# Side-chain recognition between a minibinder and a bacterial DUF4332 domain-containing protein

The target is a bacterial DUF4332 domain-containing protein.

Target sequence: MSNKITDIEGIGPAYSTKLAEVGIHTVEELLSKGASREGRNHLAQVTGLDEKRILKWVNMADLFRIKGIASQFAELLKASGVSTVKELQHRRADHLREKLMEVNAEKNLTKAIPSLSTVEDFIEQAKNLSPVISH

Starting minibinder: MIELTDDELELVEEFREEYREYRKELDPPEGLSEETARDMAINQLLDFIEEKGRDDIDSDTAEEMALLALRLVREEENQ

The predicted pose of the binder on its target:
Amino acid sequence: MSNKITDIEGIGPAYSTKLAEVGIHTVEELLSKGASREGRNHLAQVTGLDEKRILKWVNMADLFRIKGIASQFAELLKASGVSTVKELQHRRADHLREKLMEVNAEKNLTKAIPSLSTVEDFIEQAKNLSPVISH
Amino acid sequence: MIELTDDELELVEEFREEYREYRKELDPPEGLSEETARDMAINQLLDFIEEKGRDDIDSDTAEEMALLALRLVREEENQ
Repeated sequence: MSNKITDIEGIGPAYSTKLAEVGIHTVEELLSKGASREGRNHLAQVTGLDEKRILKWVNMADLFRIKGIASQFAELLKASGVSTVKELQHRRADHLREKLMEVNAEKNLTKAIPSLSTVEDFIEQAKNLSPVISH
Repeated sequence: MIELTDDELELVEEFREEYREYRKELDPPEGLSEETARDMAINQLLDFIEEKGRDDIDSDTAEEMALLALRLVREEENQ
């Protein structure tokens, strides 16, 4: 349920240490602290990164709210045009799965594509989660 | 008011084509709140400029680019 902050692509030991100094140890805490533009600007200041990169991390943390989602699949979702739970809830499962297959054939981000019923479950979970990120 | 350069406007036109196709994948597109539509456009534009190697464009400018593209696509849809 609770993912480590380093499950997010690009967060290595150095950035993990900086985030821990401001109370961020889990993806849930990153999502909470980075949900607002003001919060992301603060994290950008702490890490020395530009706010856009912080937002990418926060979007990934948001996707991890979906139970059963693997880190590599979250990366595939992003590459397929789904950056957040809010975006996922508005996708058509059959069309999304076709897109995931197409993108993964090109980028090879995952070994397998989840079944249609699994994609449908992820979308249903997304519809039951509140949007939290603002810009 | 952020004034976009000619290069940034060219990127907006290119993104607009991709974003028009992206909106066809939504179910249903008419059910989006104004806030959701804006947030989606921003995230899609950020992915687009990253793929183009344009991380030099700052967040405020990128947001303006995304909102312009969204406005133009919605104007087309209302015709």

All structures and binding effects described here are predicted by computation, and none has been measured.

## Trial 1

Together, the binder edits Q44R and L46A, both in helix 2, are expected to enhance affinity. Arginine keeps glutamine's hydrogen bond to the backbone of target G81 and turns a hydrogen bond with target E87 into a salt bridge. A46 gives up leucine's packing against target K52, while its backbone hydrogen-bonds to target K56. The new charge pair is a plausible source of the gain, though neither edit is tested alone. This variant becomes the incumbent, the best design so far.

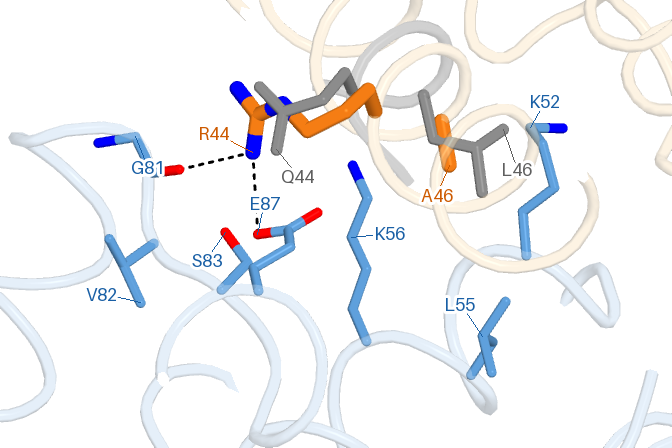
Q44R and L46A near target K52, K56, G81 and E87, with old side chains in gray, new ones in orange and target residues in blue. In every panel, a dashed line is a polar contact in that particular model; the text counts only contacts that most of the models share.

## Trial 2

N43R comes out far behind the incumbent in the prediction. The asparagine, in helix 2, hydrogen-bonds to target N59 and lies against target T84. With arginine there, the binder cannot be placed with confidence, so its contacts are unknown. A site suited to a short, neutral amide may have no room for a long, charged side chain. N43 stays.

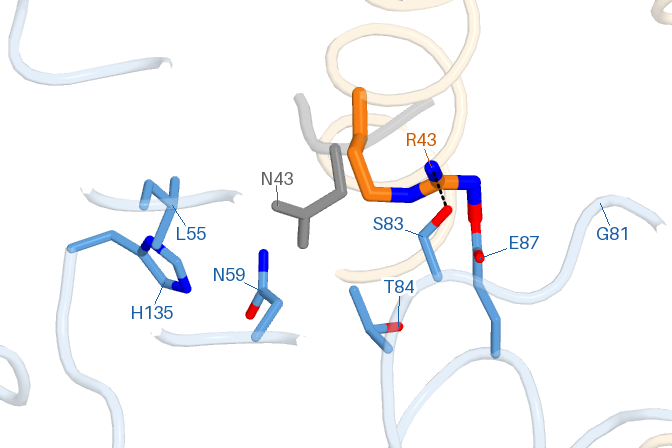
N43R beside target N59, S83, T84 and E87.

## Trial 3

S59M, in helix 3, is expected to enhance affinity. Serine hydrogen-bonds to target D50, E51 and the backbone of K52; methionine instead packs against target R37, E51 and K52. Although these residues end in charged groups, their stems are hydrocarbon, and a flexible nonpolar side chain probably gains more by covering them than serine does from its hydrogen bonds. M59 joins the incumbent.

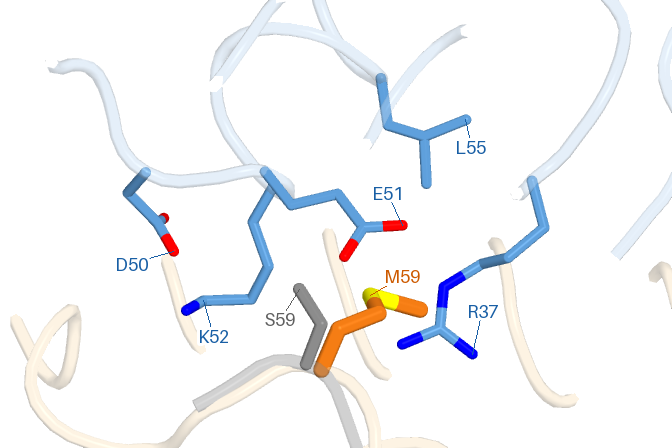
S59M among target R37, D50, E51 and K52.

## Trial 4

The prediction puts Y22L, D39N and D55S behind the incumbent. In helix 1, tyrosine rests on target G81 and hydrogen-bonds to its backbone, whereas leucine only grazes it. In helix 2, neutral N39 still lies against target H135 but loses the salt bridge to target K86. Loop residue S55 preserves the backbone hydrogen bond to target K52. The losses at positions 22 and 39 are the likelier causes, and all three edits are dropped.

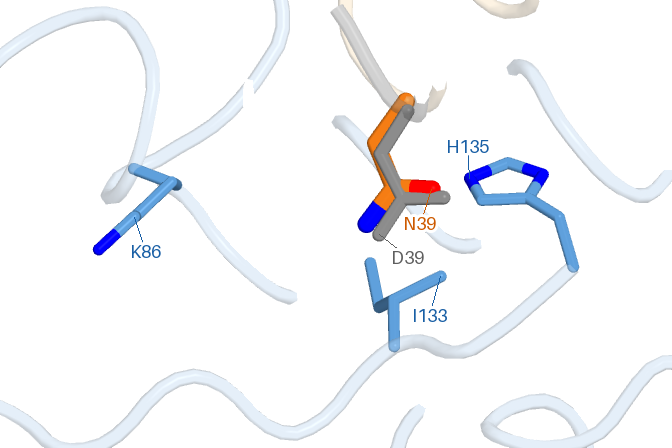
D39N near target K86, I133 and H135.

## Trial 5

Combining Y22N, D47E and E50W is expected to reduce affinity sharply. No reliable pose emerges, so only the old contacts can be described. Y22 engages target G81, and in helix 2, D47 reaches target K78 and S83 while E50 forms salt bridges with target K56 and K78. Shrinking the tyrosine or replacing an acid with a bulky ring could each be costly, but the effects cannot be separated. The incumbent stands.

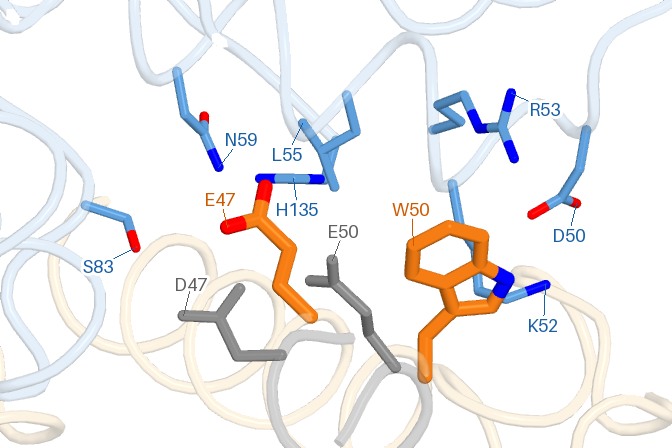
E50W and D47E, with the variant laid onto the earlier design's pose, near target K52, R53, N59 and S83.

## Trial 6

With R44Q and E63R, the design comes out behind in the prediction. Returning to glutamine reduces the salt bridge with target E87 to a hydrogen bond. In helix 3, R63 puts a positive charge beside target R37, where glutamate supplied a complementary negative one. Binder Y22 also loses its hold on target G81. Both edits remove a charge pair, so either could contribute, and neither is kept.

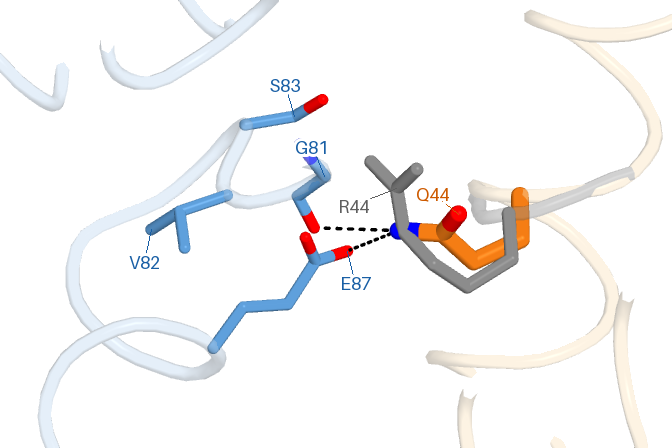
R44Q beside target G81, S83 and E87.

## Trial 7

E25R, T36N and D55Y leave predicted affinity about the same. In helix 1, R25 loses glutamate's hydrogen bond to target H95 and packs on target R91, close to the like charges of R91 and K99. N36, in helix 2, adds a hydrogen bond to its packing on target K86. Y55 trades a backbone bond to target K52 for packing on target D50 and a hydrogen bond to target R53. Gains may offset losses, and the incumbent is retained.

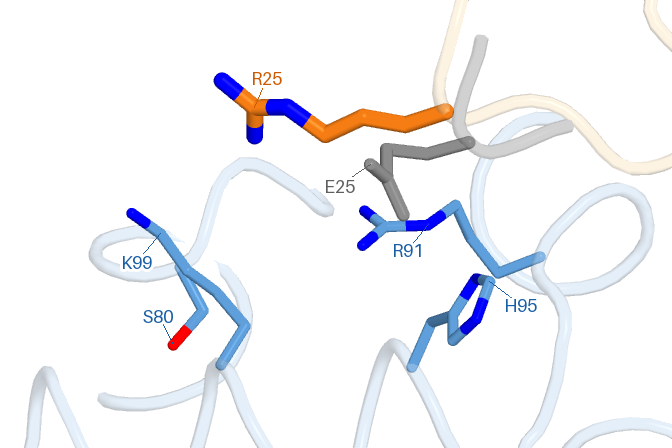
E25R near target R91, H95 and K99.

## Trial 8

The pair E25D and R44K is expected to reduce affinity. D25 exchanges the hydrogen bond to target H95 for a salt bridge with target R91. K44 still bonds to target S83 and E87, and hydrogen-bonds to the backbone of target G81 where arginine packed against that residue. These contacts look sound and do not readily explain the result, although binder E50 loses its bridge to target K78. Neither edit is adopted.

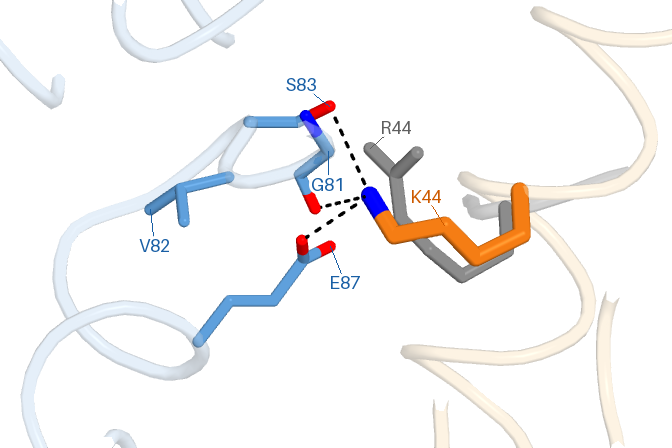
R44K beside target G81, S83 and E87.

## Trial 9

E25D, L32K and E50R fall far behind in the prediction. The variant has no dependable pose. In the incumbent, E25 bonds to target H95, loop residue L32 packs on target H90, and E50 pairs with target lysines. The edits shorten the first, put a charge on the second and reverse the charge of the third. Repulsion at binder position 50 is a reasonable suspect, but it is not isolated. The variant is discarded.

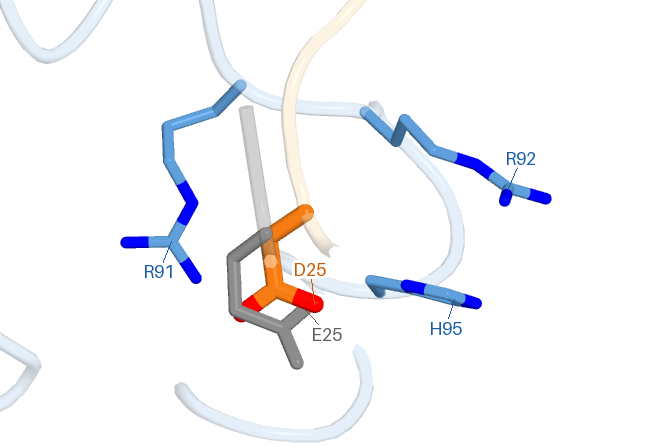
E25D near target R91, R92 and H95.

## Trial 10

On its own, M59P is expected to reduce affinity greatly. Methionine spans target R37, E51 and K52, whereas proline touches only E51. Proline is also largely nonpolar, so the result suggests that reach matters here, although its rigid ring may disturb helix 3 as well. The incumbent keeps M59.

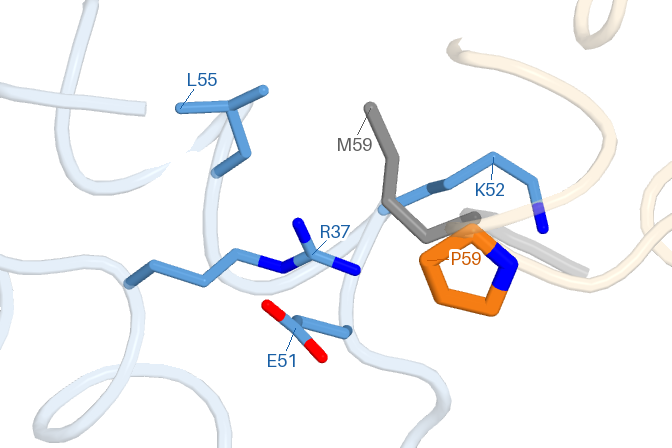
M59P among target R37, E51, K52 and L55.

## Trial 11

R38K with E50K comes out behind in the prediction. In helix 2, arginine hydrogen-bonds to the backbone of target H135, but lysine finds no lasting partner. K50 still packs on target K56, yet loses the salt bridges to target K56 and K78 and sits near the like charge of target R53. Binder D47 also parts from target K78. This basic patch appears to disfavor added positive charge, and the edits are set aside.

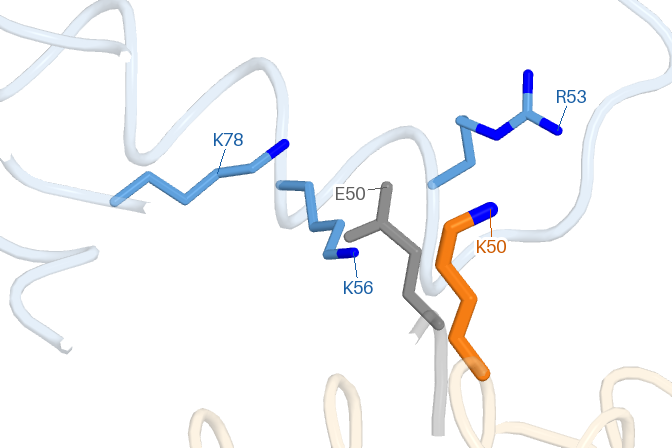
E50K facing target R53, K56 and K78.

## Trial 12

Little change in affinity is expected from M40L, A46V and E50V, all in helix 2. L40 extends methionine's packing on target E87 to K86. V46 contacts target K52, L55 and K56, where alanine merely brushes L55. V50 gives up its salt bridges and packs on target K52 and K56. An acid at binder position 50 is thus dispensable in this combination, perhaps because extra packing compensates. The incumbent remains.

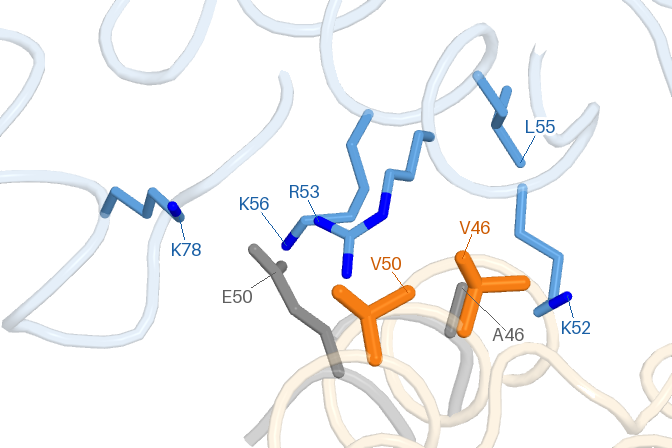
E50V and A46V against target K52, L55 and K56.

## Trial 13

Three helix 2 edits, T36V, I42M and I49V, are together expected to reduce affinity. V36 keeps threonine's packing on target K86 and adds H90, while V49 still lies against target K52. The clearest local loss is at position 42, where isoleucine packs on target H135 and methionine scarcely reaches it. The branched side chain may fit better, though the comparison does not single it out. None of the edits is retained.

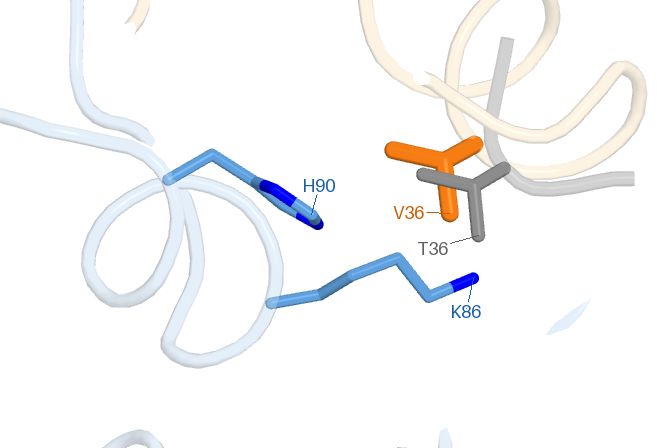
T36V beside target K86 and H90.

## Trial 14

E25R, I49V and E50D come out level with the incumbent in the prediction. R25 again loses target H95 and approaches the like charges of target R91 and K99, and V49 keeps its contact with target K52. The binder's new D50 forms salt bridges with target R53 and K56, although it lies near the target's own D50. A shorter acid seems tolerated here, but nothing is carried forward.

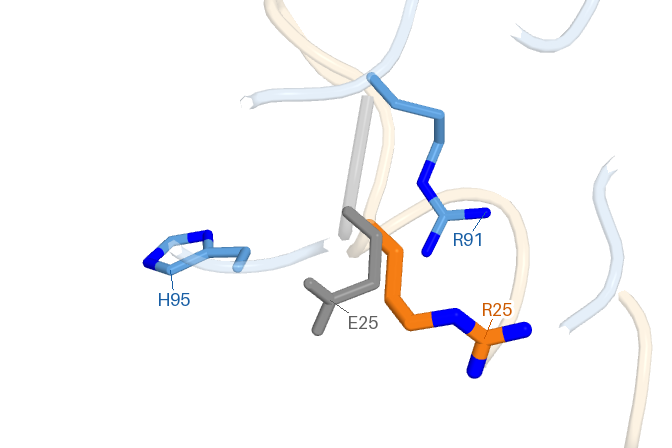
E25R near target R91 and H95.

## Trial 15

A large reduction in affinity is expected from L32I and E50R. Isoleucine preserves leucine's packing on target H90. R50, however, loses the salt bridges to target K56 and K78 and presses against the positively charged target R53. Charge reversal is the likelier cause, since every variant with a basic residue at binder position 50 trails in the prediction, though always alongside other edits. The incumbent is unchanged.

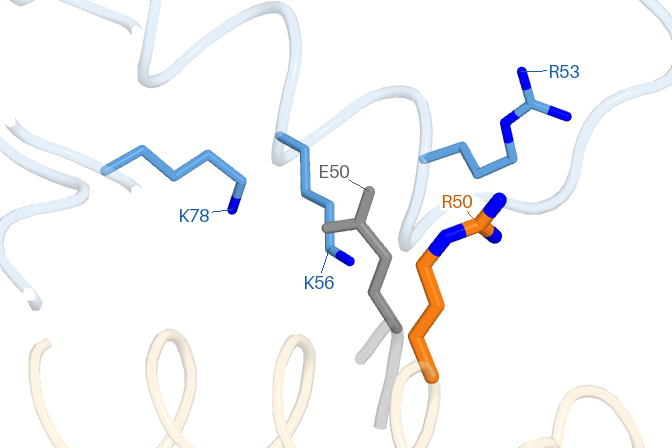
E50R facing target R53, K56 and K78.

## Trial 16

In the prediction, E25L and A46E come out behind. L25 packs on target R91 in place of the hydrogen bond to target H95. E46 lies against target K52 without forming a salt bridge, so its charge may be partly buried with no partner. Binder M59 also loses its packing on target R37. The cause remains uncertain, and both edits are dropped.

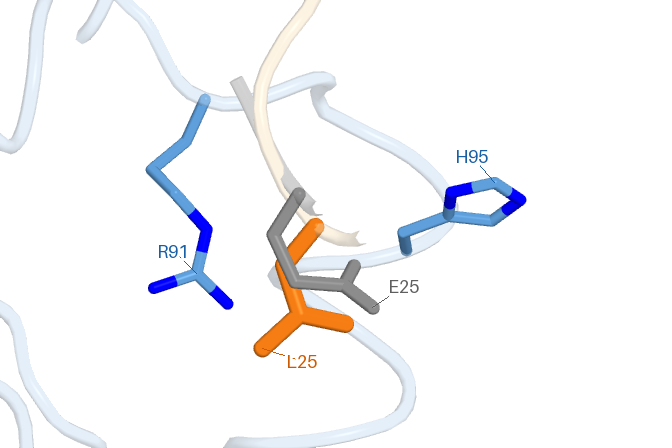
E25L near target R91 and H95.

## Trial 17

E25I, R44N and M59Q are expected to reduce affinity substantially. The binder's position becomes too uncertain to assign contacts. The edits remove the side chains that bond to target H95, pair with target E87 and cover target R37, E51 and K52. Earlier trials suggest that the changes at binder positions 44 and 59 matter most, but their shares are unknown. The incumbent holds.

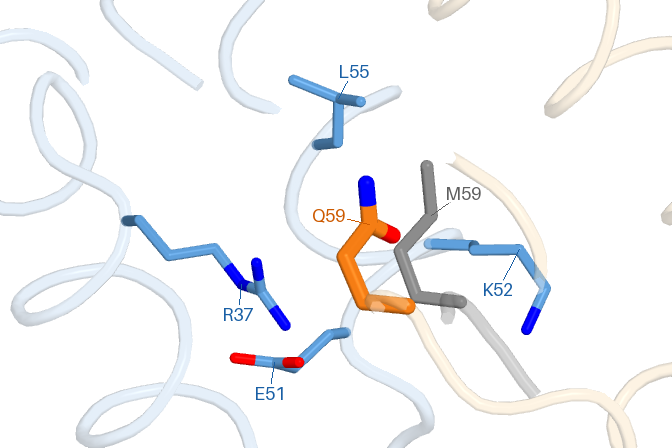
M59Q among target R37, E51, K52 and L55.

## Trial 18

E8D, D47E and I49L come out ahead in the prediction. Position 8, in helix 1, has no persistent target contact before or after. The longer E47 gives up the salt bridge to target K78, keeps the hydrogen bond to target S83 and gains one to target N59. L49 packs on target K52, as isoleucine does. Binder E25 also shifts from target H95 to a salt bridge with target R91.

Glutamate's extra reach may help, but no edit is isolated. Its presence here does show that D47E can be accommodated, despite trial 5. All three edits enter the incumbent.

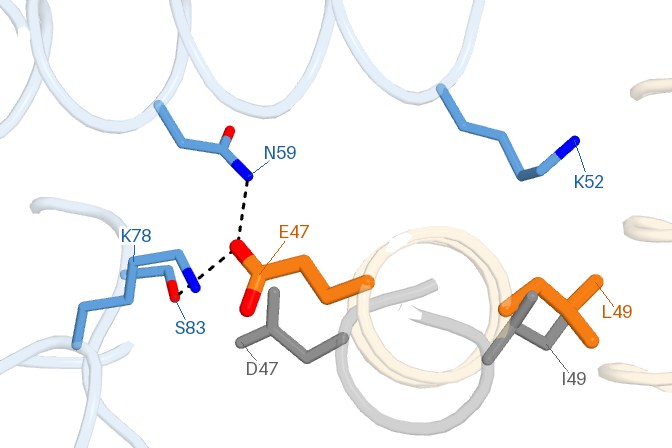
D47E and I49L near target K52, N59, K78 and S83.

## The final design

The best design overall carries E8D, Q44R, L46A, D47E, I49L and S59M. It comes out far ahead of the starting design in the prediction, and its interface is modelled with confidence.

Final sequence: MIELTDDDLELVEEFREEYREYRKELDPPEGLSEETARDMAINRLAEFLEEKGRDDIDMDTAEEMALLALRLVREEENQ

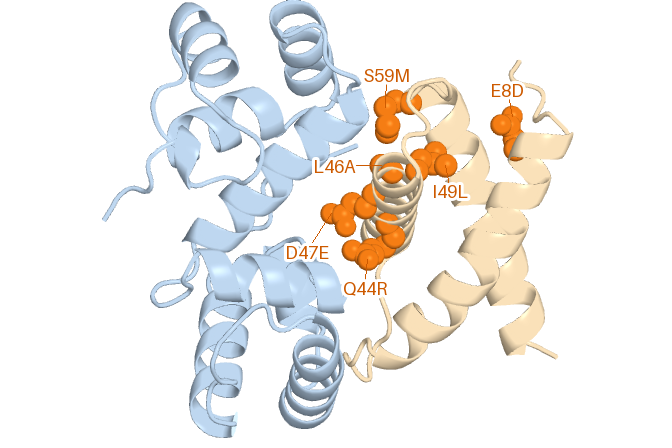
The final complex, with the target in pale blue, the binder in pale orange and side chains that differ from the start as orange spheres.

## What the target wants from a binder

The predictions favor an interface built around binder helix 2. Single edits give the firmest evidence: a short amide at binder position 43, next to target N59, is preferred to arginine, and a long, flexible nonpolar side chain at position 59, over target R37, E51 and K52, is preferred to serine or proline.

Combined edits suggest arginine at binder position 44 for target E87, and glutamate at 47 for target N59 and S83. Binder acids at 39, 50 and 60 complement target K86, K56 and R37, respectively. Packing completes the modelled interface, with binder Y22 on target G81, L32 and M40 on target H90, I42 on target H135, and A46 and L49 on target K52.

The predictions disfavor positive charge at binder position 50, although aspartate and valine are tolerated there in the combinations tried, and they may also disfavor it at 63. Charge alone is an incomplete guide, since arginine at binder position 25 sits near target R91 and K99 in variants with no net predicted cost. The favored design pairs charges where they can reach each other and also covers the hydrocarbon stems of the target's charged residues.